# Nanobody edits against a Nostoc peptidoglycan-binding domain

The target is a peptidoglycan-binding domain-containing protein from an unclassified Nostoc.

Target sequence: MNRFNGLQLGDSGLRVKQLQQQLKDIGLYTDAIDGKLSESVKNAIVNFQTSKKMQADGIVGIKTWVALLWI

Starting nanobody, numbered sequentially: DVQLVESGGGLVQAGGSLRLSCAASGFTFSDYDMYWGRQAPGKGREWVSGISPDSSETAYASSVKGRFTISRDNAKNTLYLQMNNLKPEDTALYYCVKLQLYDDDSDEGPKFTLYWGQGTQVTVSS

Computed backbone of the complex, before any changes:
């Protein structure tokens, strides 16, 4: 199911592939770019959110996308 | 083709207000997060605000929180930024921004970028 407000554990698709690629580019995700938001992707999201002193909920909403892409 | 056209900028005195609009076309506007960004003279681009498709989540850069309000009208495919209590440091080119998905079947796979409009100038004088 496509979520308008955030990607989270269990989601899949092209937006997840792009998230995986961004996390891989910054060194937080090392597994395949398979388009599945697995536990390892969630852990990478949580690690990123923690490093930016954000709420580390493993959900990629507006603030997390901004931090990943803006700059 | 995706098109984002900003308007509503101008010259305003400090303490004043402006309302920016962004007319969107070429995609299903109601499916996307939308953002405002800005670039002041001699500085890099800065995120200003963002809003979810149904407006249930909004977020602001700390420099504008409490003064700026993002909103959208999905029936009109339009994004808005209400700017109150403007300061000289708000002087910038303001951009409407969306997350752009490129489905490119080349060796590098799909790509994800920010699509920026052309911008509308806001100048705040003392």
């Amino acid at each position: 199911m496509n979520r308008f407000n955030g990607l989270q554990l269990g989601d899949s698709g092209l937006r997840v592939k792009q998230l995986q690629q961004q996390l891989k580019d910054i060194g937080l995700y090392t597994d395949a770019i398979d388009g599945k938001l697995s536990e390892s992707v969630k852990n990478a999201i949580v690690n990123f959110q923690t490093s930016k002193k954000m709420q580390a909920d493993g959900i990629v909403g507006i603030k997390t996308w901004v931090a990943l892409l803006w700059i | 083709d995706v098109q984002l056209v900003e308007s509503g900028g101008g010259l305003v005195q400090a303490g004043g207000s402006l309302r920016l609009s962004c007319a969107a076309s070429g995609f299903t506007f109601s499916d996307y997060d939308m953002y405002w960004g800005r670039q002041a003279p001699g500085k890099g681009r800065e995120w200003v605000s963002g809003i979810s498709p149904d407006s249930s989540e909004t977020a602001y850069a700390s420099s504008v929180k409490g003064r700026f309000t993002i909103s959208r009208d999905n029936a009109k495919n339009t994004l808005y930024l209400q700017m109150n209590n403007l300061k000289p440091e708000d002087t910038a080119l303001y951009y409407c921004v969306k997350l752009q998905l490129y489905d490119d079947d080349s060796d590098e796979g799909p790509k994800f970028t920010l699509y920026w409009g052309q911008g509308t100038q806001v100048t705040v004088s003392s």

Every structure and outcome here is computed; none is measured.

## The CDR loops and target Ile62

Round 1. Carrying D31H+K111S, the binder is predicted to bind less well than the starting design, the current lead. Neither Asp31 (CDR1) nor Lys111 (CDR3) holds a steady target contact, and the variant has no reliable pose, so contacts cannot explain the loss.

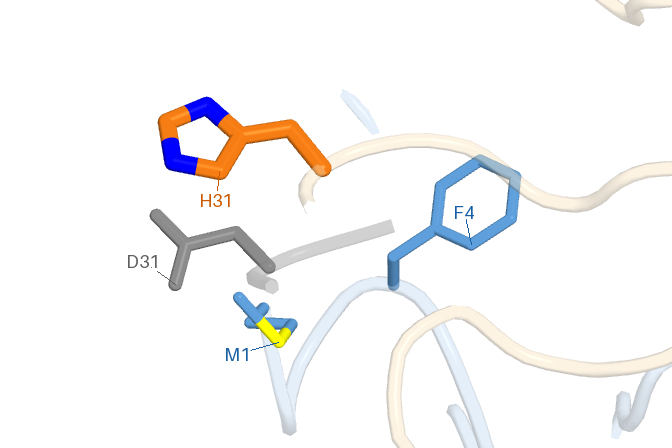
D31H near target Met1 and Phe4, with the old side chain gray, the new orange and target residues blue. Each close-up shows one of several predicted models, with close polar atoms joined by dashes; the text counts only contacts that most of the models share.

Round 2. If the binder undergoes E57Y+V97I, its complex is expected to form less readily. In the current lead, Glu57 (CDR2) rests on target Ile62 and Val97 (CDR3) grazes target Trp70. The variant's placement is too uncertain to blame either edit.

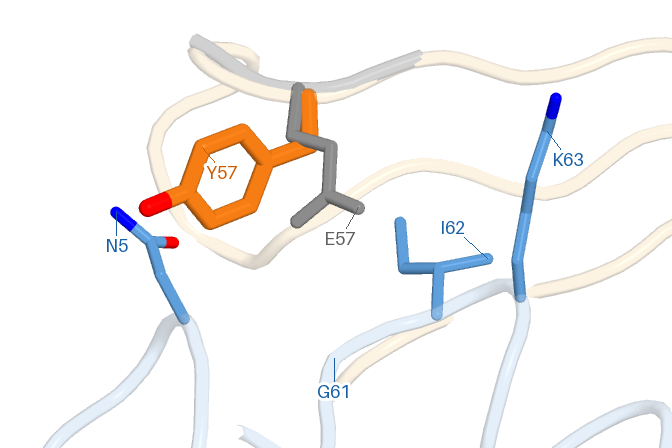
E57Y, laid onto the earlier pose, near target Asn5, Gly61, Ile62 and Lys63.

Round 3. When D31V+Y35W+E57Y is introduced, the modelled complex is about as tight as the current lead's. In CDR1, Trp35 keeps target Val66 and Trp70 but trades Ile62 for Leu69, while Val31 makes no lasting contact. Tyr57 touches target Asn5 and Ile62, so it can be accommodated in this combination. Nothing carries forward.

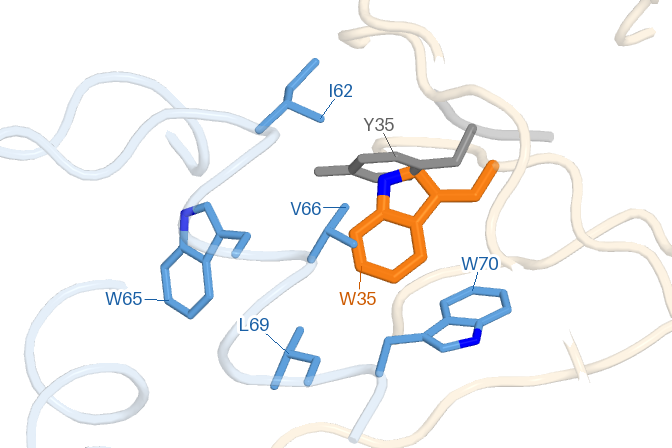
Y35W near target Ile62, Val66, Leu69 and Trp70.

Round 4. D33L+S52T+L114Y versus the current lead: predicted binding favors the lead. There, Asp33 (CDR1) meets target Ile62, Ser52 (CDR2) hydrogen-bonds to target Asn5, and Leu114 (CDR3) lies against target Leu69 and Trp70. No dependable pose shows which replacement matters.

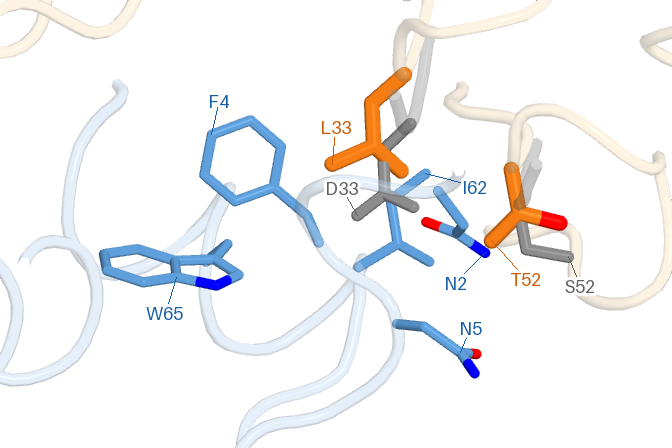
D33L+S52T near target Phe4, Asn5 and Ile62.

Round 5. Introduced into this binder, E57L+L101Y is a predicted setback. It alters Glu57, beside target Ile62, and Leu101 (CDR3), against target Leu14 and Gln18. The variant cannot be placed with confidence, leaving the cause open.

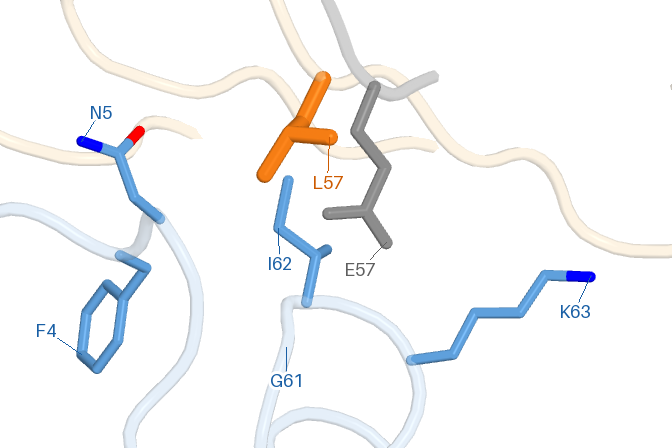
E57L near target Asn5, Ile62 and Lys63.

## CDR3 and the target helices

Round 6. It would seem that Y35L+F112P leaves predicted affinity higher, and the variant becomes the current lead. Leu35 keeps target Val66 and Trp70 while releasing Ile62; Pro112 (CDR3) meets target Gln18 and Leu69, as phenylalanine did.

Elsewhere, binder Arg45 gains a backbone hydrogen bond to target Trp70, binder Asp103 forms a salt bridge with target Arg15, and binder Leu101 shifts from target Gln18 to Trp65. Smaller side chains may let the surfaces settle together, though neither edit is isolated.

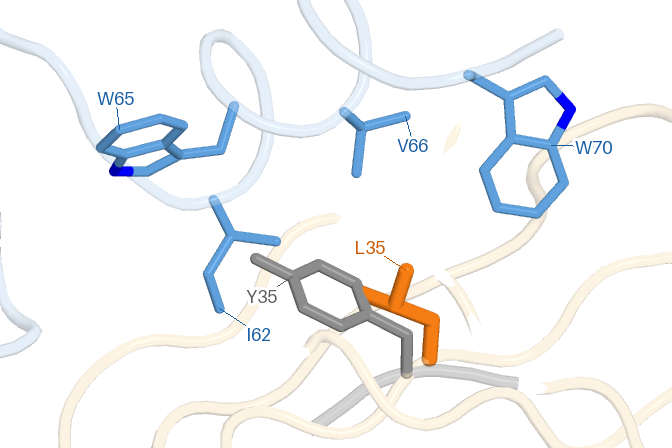
Y35L near target Ile62, Val66 and Trp70.

Round 7. Carrying D54S+L114F, the binder is essentially unchanged in predicted binding, and the current lead stays. Ser54 (CDR2) loses the aspartate's hydrogen bond to target Asn2, while Phe114 touches target Leu69 as well as Trp70. The changes may offset each other, or both may matter little.

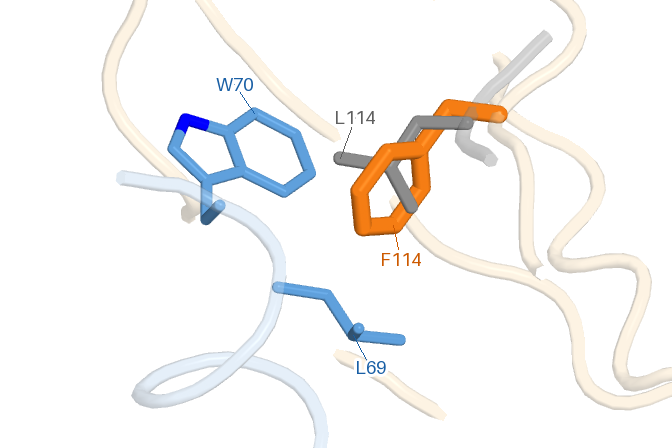
L114F near target Leu69 and Trp70.

Round 8. If the binder undergoes V97I+Q100N+P110Y, all in CDR3, its complex is predicted to form more readily, making this the current lead. Ile97, one carbon larger than valine, now sits against target Trp70. Tyr110 lies across target Leu14, Lys17 and Gln18, where proline had no steady contact; its ring suits the nonpolar stretches of those side chains. Position 100 stays uninvolved, so the added packing is the likely source of the gain.

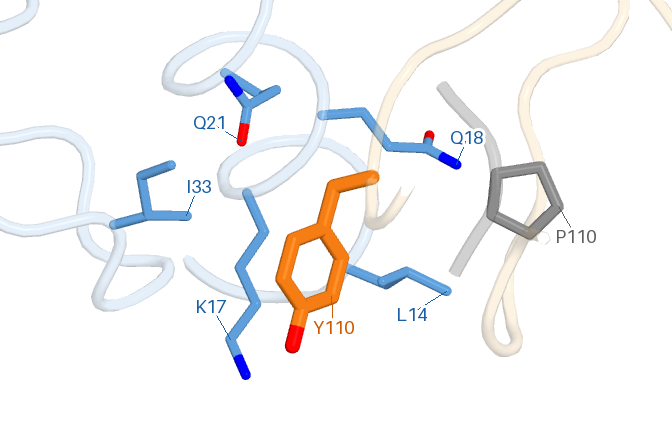
P110Y, with the old binder laid onto the new pose, near target Leu14, Lys17 and Gln18.

Round 9. When L35Y+I97V is introduced, the modelled complex is weaker than the current lead's. Tyr35 adds target Ile62 to its Val66 contact, but Val97 falls short of target Trp70, and binder Arg45 loses its backbone hydrogen bond there. This double reversion suggests that holding Trp70 matters more than extra contact with Ile62.

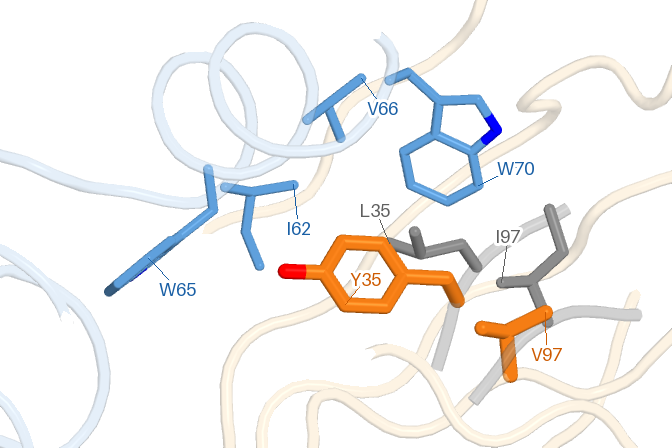
L35Y+I97V near target Ile62, Val66 and Trp70.

Round 10. D33Q+P53Y+P112W versus the current lead: the lead has the predicted advantage. Gln33 settles against target Phe4 and Ile62, while Tyr53 (CDR2) exchanges target Phe4 for Arg3. Trp112 keeps target Leu69 and hydrogen-bonds to Gln22, but abandons Gln18 and Trp65. Binder Lys111 also loses its salt bridge to target Asp25. The indole may be too bulky for proline's niche.

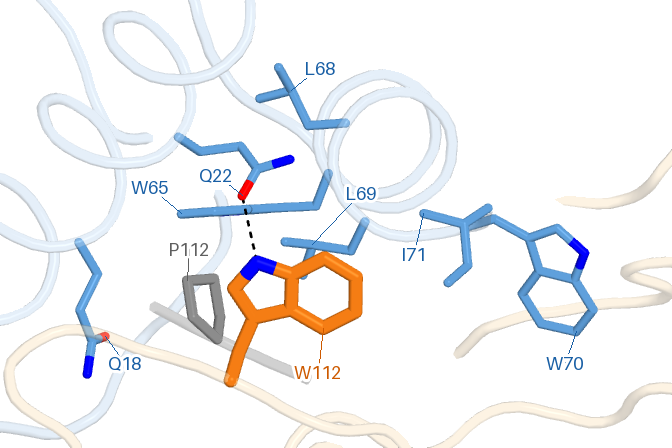
P112W near target Gln18, Gln22, Trp65 and Leu69.

## Target Ile62 and the neighboring surfaces

Round 11. Introduced into the current lead, E57T+L114I is a large predicted setback. Ile114 preserves leucine's contacts with target Leu69 and Trp70. Glu57, however, both touches target Ile62 and hydrogen-bonds to its backbone, whereas Thr57 meets target Phe4 instead. Threonine is probably too short to make that bond.

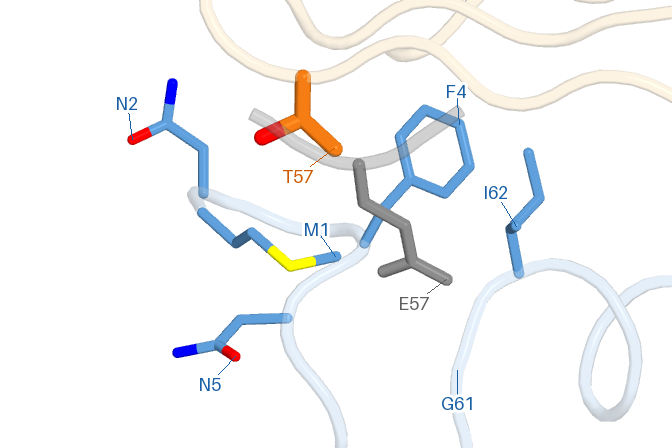
E57T near target Phe4, Gly61 and Ile62.

Round 12. It would seem that G50L+D103A leaves predicted affinity much lower than the current lead's. Leu50 (CDR2) presses against target Ile62, which glycine only brushed, and binder Glu57 loses its backbone bond there. Ala103 only skims target Leu14, where aspartate packed, and binder Tyr110 loses target Gln18. Crowding at Ile62, looser CDR3 packing or both could be responsible.

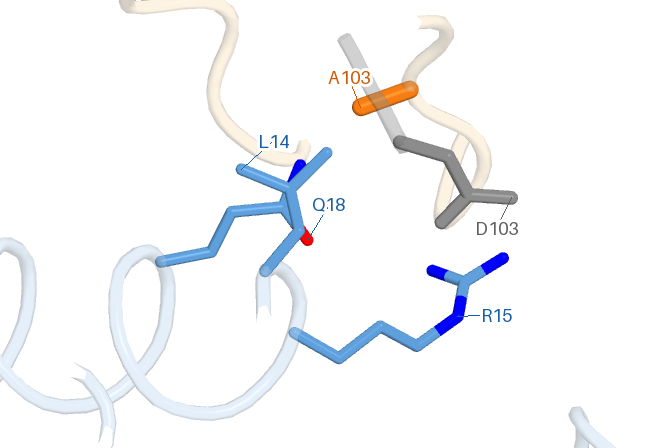
D103A near target Leu14, Arg15 and Gln18.

Round 13. Carrying I97V+P112F, the binder is predicted to bind far less well than the current lead. Val97 again misses target Trp70. Phe112 touches target Gln22 and Leu69 but gives up Gln18 and Trp65, as tryptophan did. Both reversions remove contacts, so their shares of the loss are unknown.

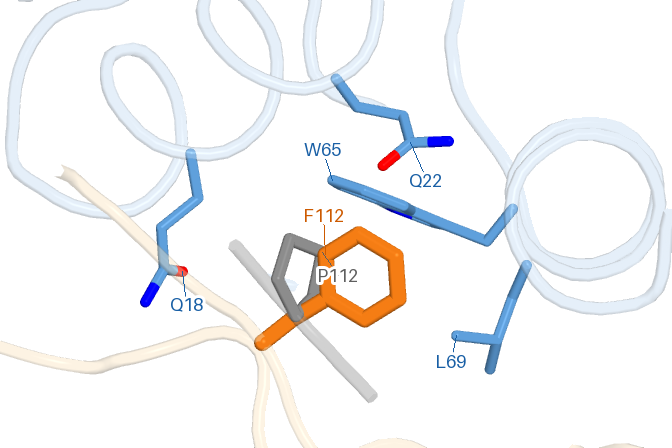
P112F near target Gln18, Gln22, Trp65 and Leu69.

Round 14. If the current lead undergoes P53Y+L101W+D104V, its complex is expected to form less readily. Trp101 retains target Arg15 and Trp65 and gains a backbone hydrogen bond to Gln18; position 104 (CDR3) has no stable contact either way. Tyr53 again leaves target Phe4 for Arg3, making the loss of proline's nonpolar packing a plausible, unproven cause.

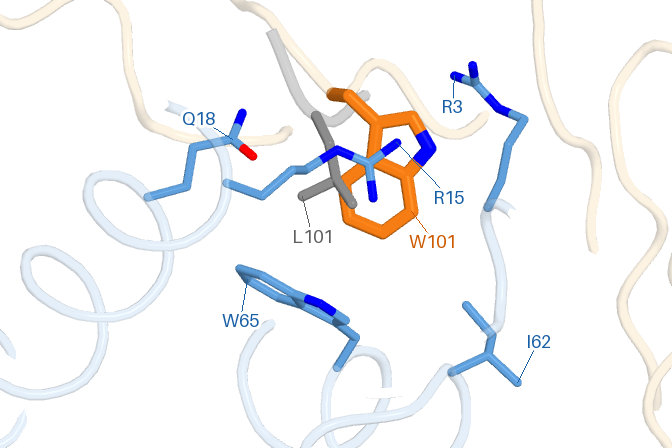
L101W near target Arg15, Gln18 and Trp65.

## The target's N-terminal stretch and Trp70

Round 15. When D31N+D107Y is introduced, the modelled complex is tighter, and the variant becomes the current lead. Asp31 only brushed target Phe4 and Arg15, and neither Asn31 nor Tyr107 (CDR3) makes a steady contact. Binder Asp54 newly meets target Phe4, but contacts hardly explain the gain. Removing two negative charges may act indirectly.

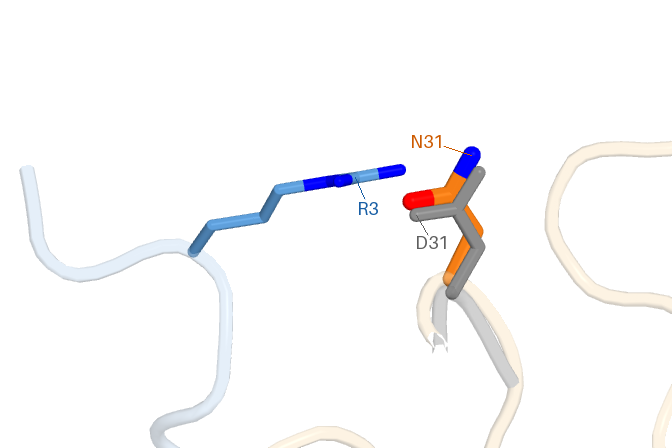
D31N near target Arg3.

Round 16. E57M+I97F versus the current lead: predicted binding strongly favors the lead. Met57 cannot reproduce glutamate's bond to the target Ile62 backbone and moves to target Asn2 and Phe4. Phe97 still touches target Trp70, but binder Trp47 loses that contact and binder Arg45 its backbone bond, while binder Leu35 leaves target Val66. The larger ring may displace its neighbors.

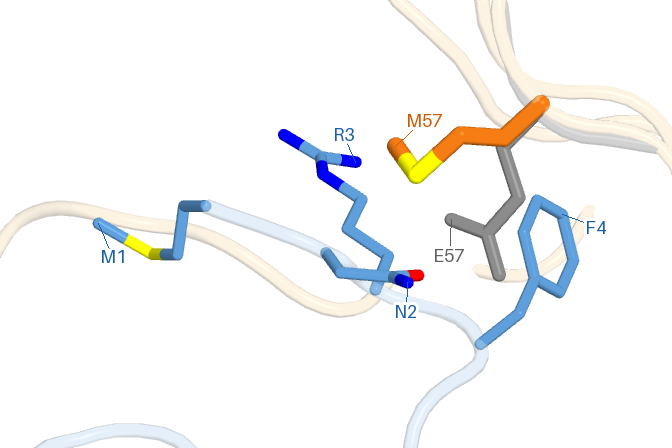
E57M, with the old binder laid onto the new pose, near target Asn2 and Phe4.

## What this target wants

The best design comes from round 15 and carries D31N+Y35L+V97I+Q100N+D107Y+P110Y+F112P. It is predicted to bind far better than the start, with moderate confidence in its interface.

Final sequence: DVQLVESGGGLVQAGGSLRLSCAASGFTFSNYDMLWGRQAPGKGREWVSGISPDSSETAYASSVKGRFTISRDNAKNTLYLQMNNLKPEDTALYYCIKLNLYDDDSYEGYKPTLYWGQGTQVTVSS

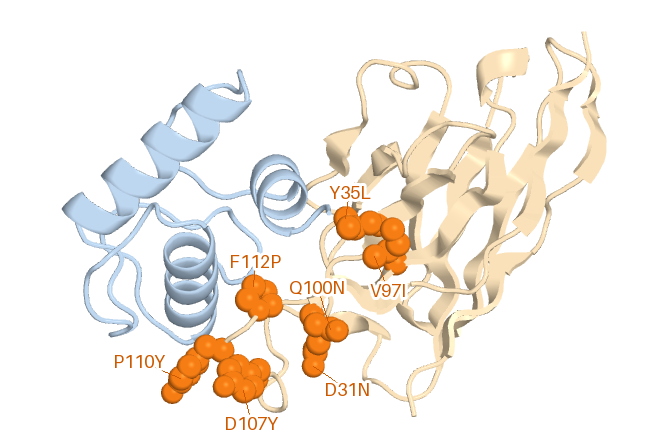
The final complex, with the target pale blue, the binder pale orange and changed side chains as orange spheres.

The predictions favor nonpolar cover over target Val66, Leu69 and Trp70, supplied by binder Leu35, Ile97 and Leu114 with framework Trp47 and Trp116. They favor compact Pro112 against target Gln18, Trp65 and Leu69, aromatic Tyr110 along target Leu14, Lys17 and Gln18, and Pro53 on target Phe4. Binder Leu99 and Leu101 cover target Trp65.

The favored polar contacts are binder Glu57's bond to the target Ile62 backbone and binder Arg45's backbone bond to target Trp70. The final model also pairs binder Asp33 with target Arg15, and binder Lys111 with target Asp25.

Once this arrangement is in place, the predictions argue against replacing binder Glu57, filling the space at Gly50, putting aromatics at 53 or 112, or swapping Ile97 for valine or phenylalanine. Every edit was tested alongside others, so these preferences remain inferences.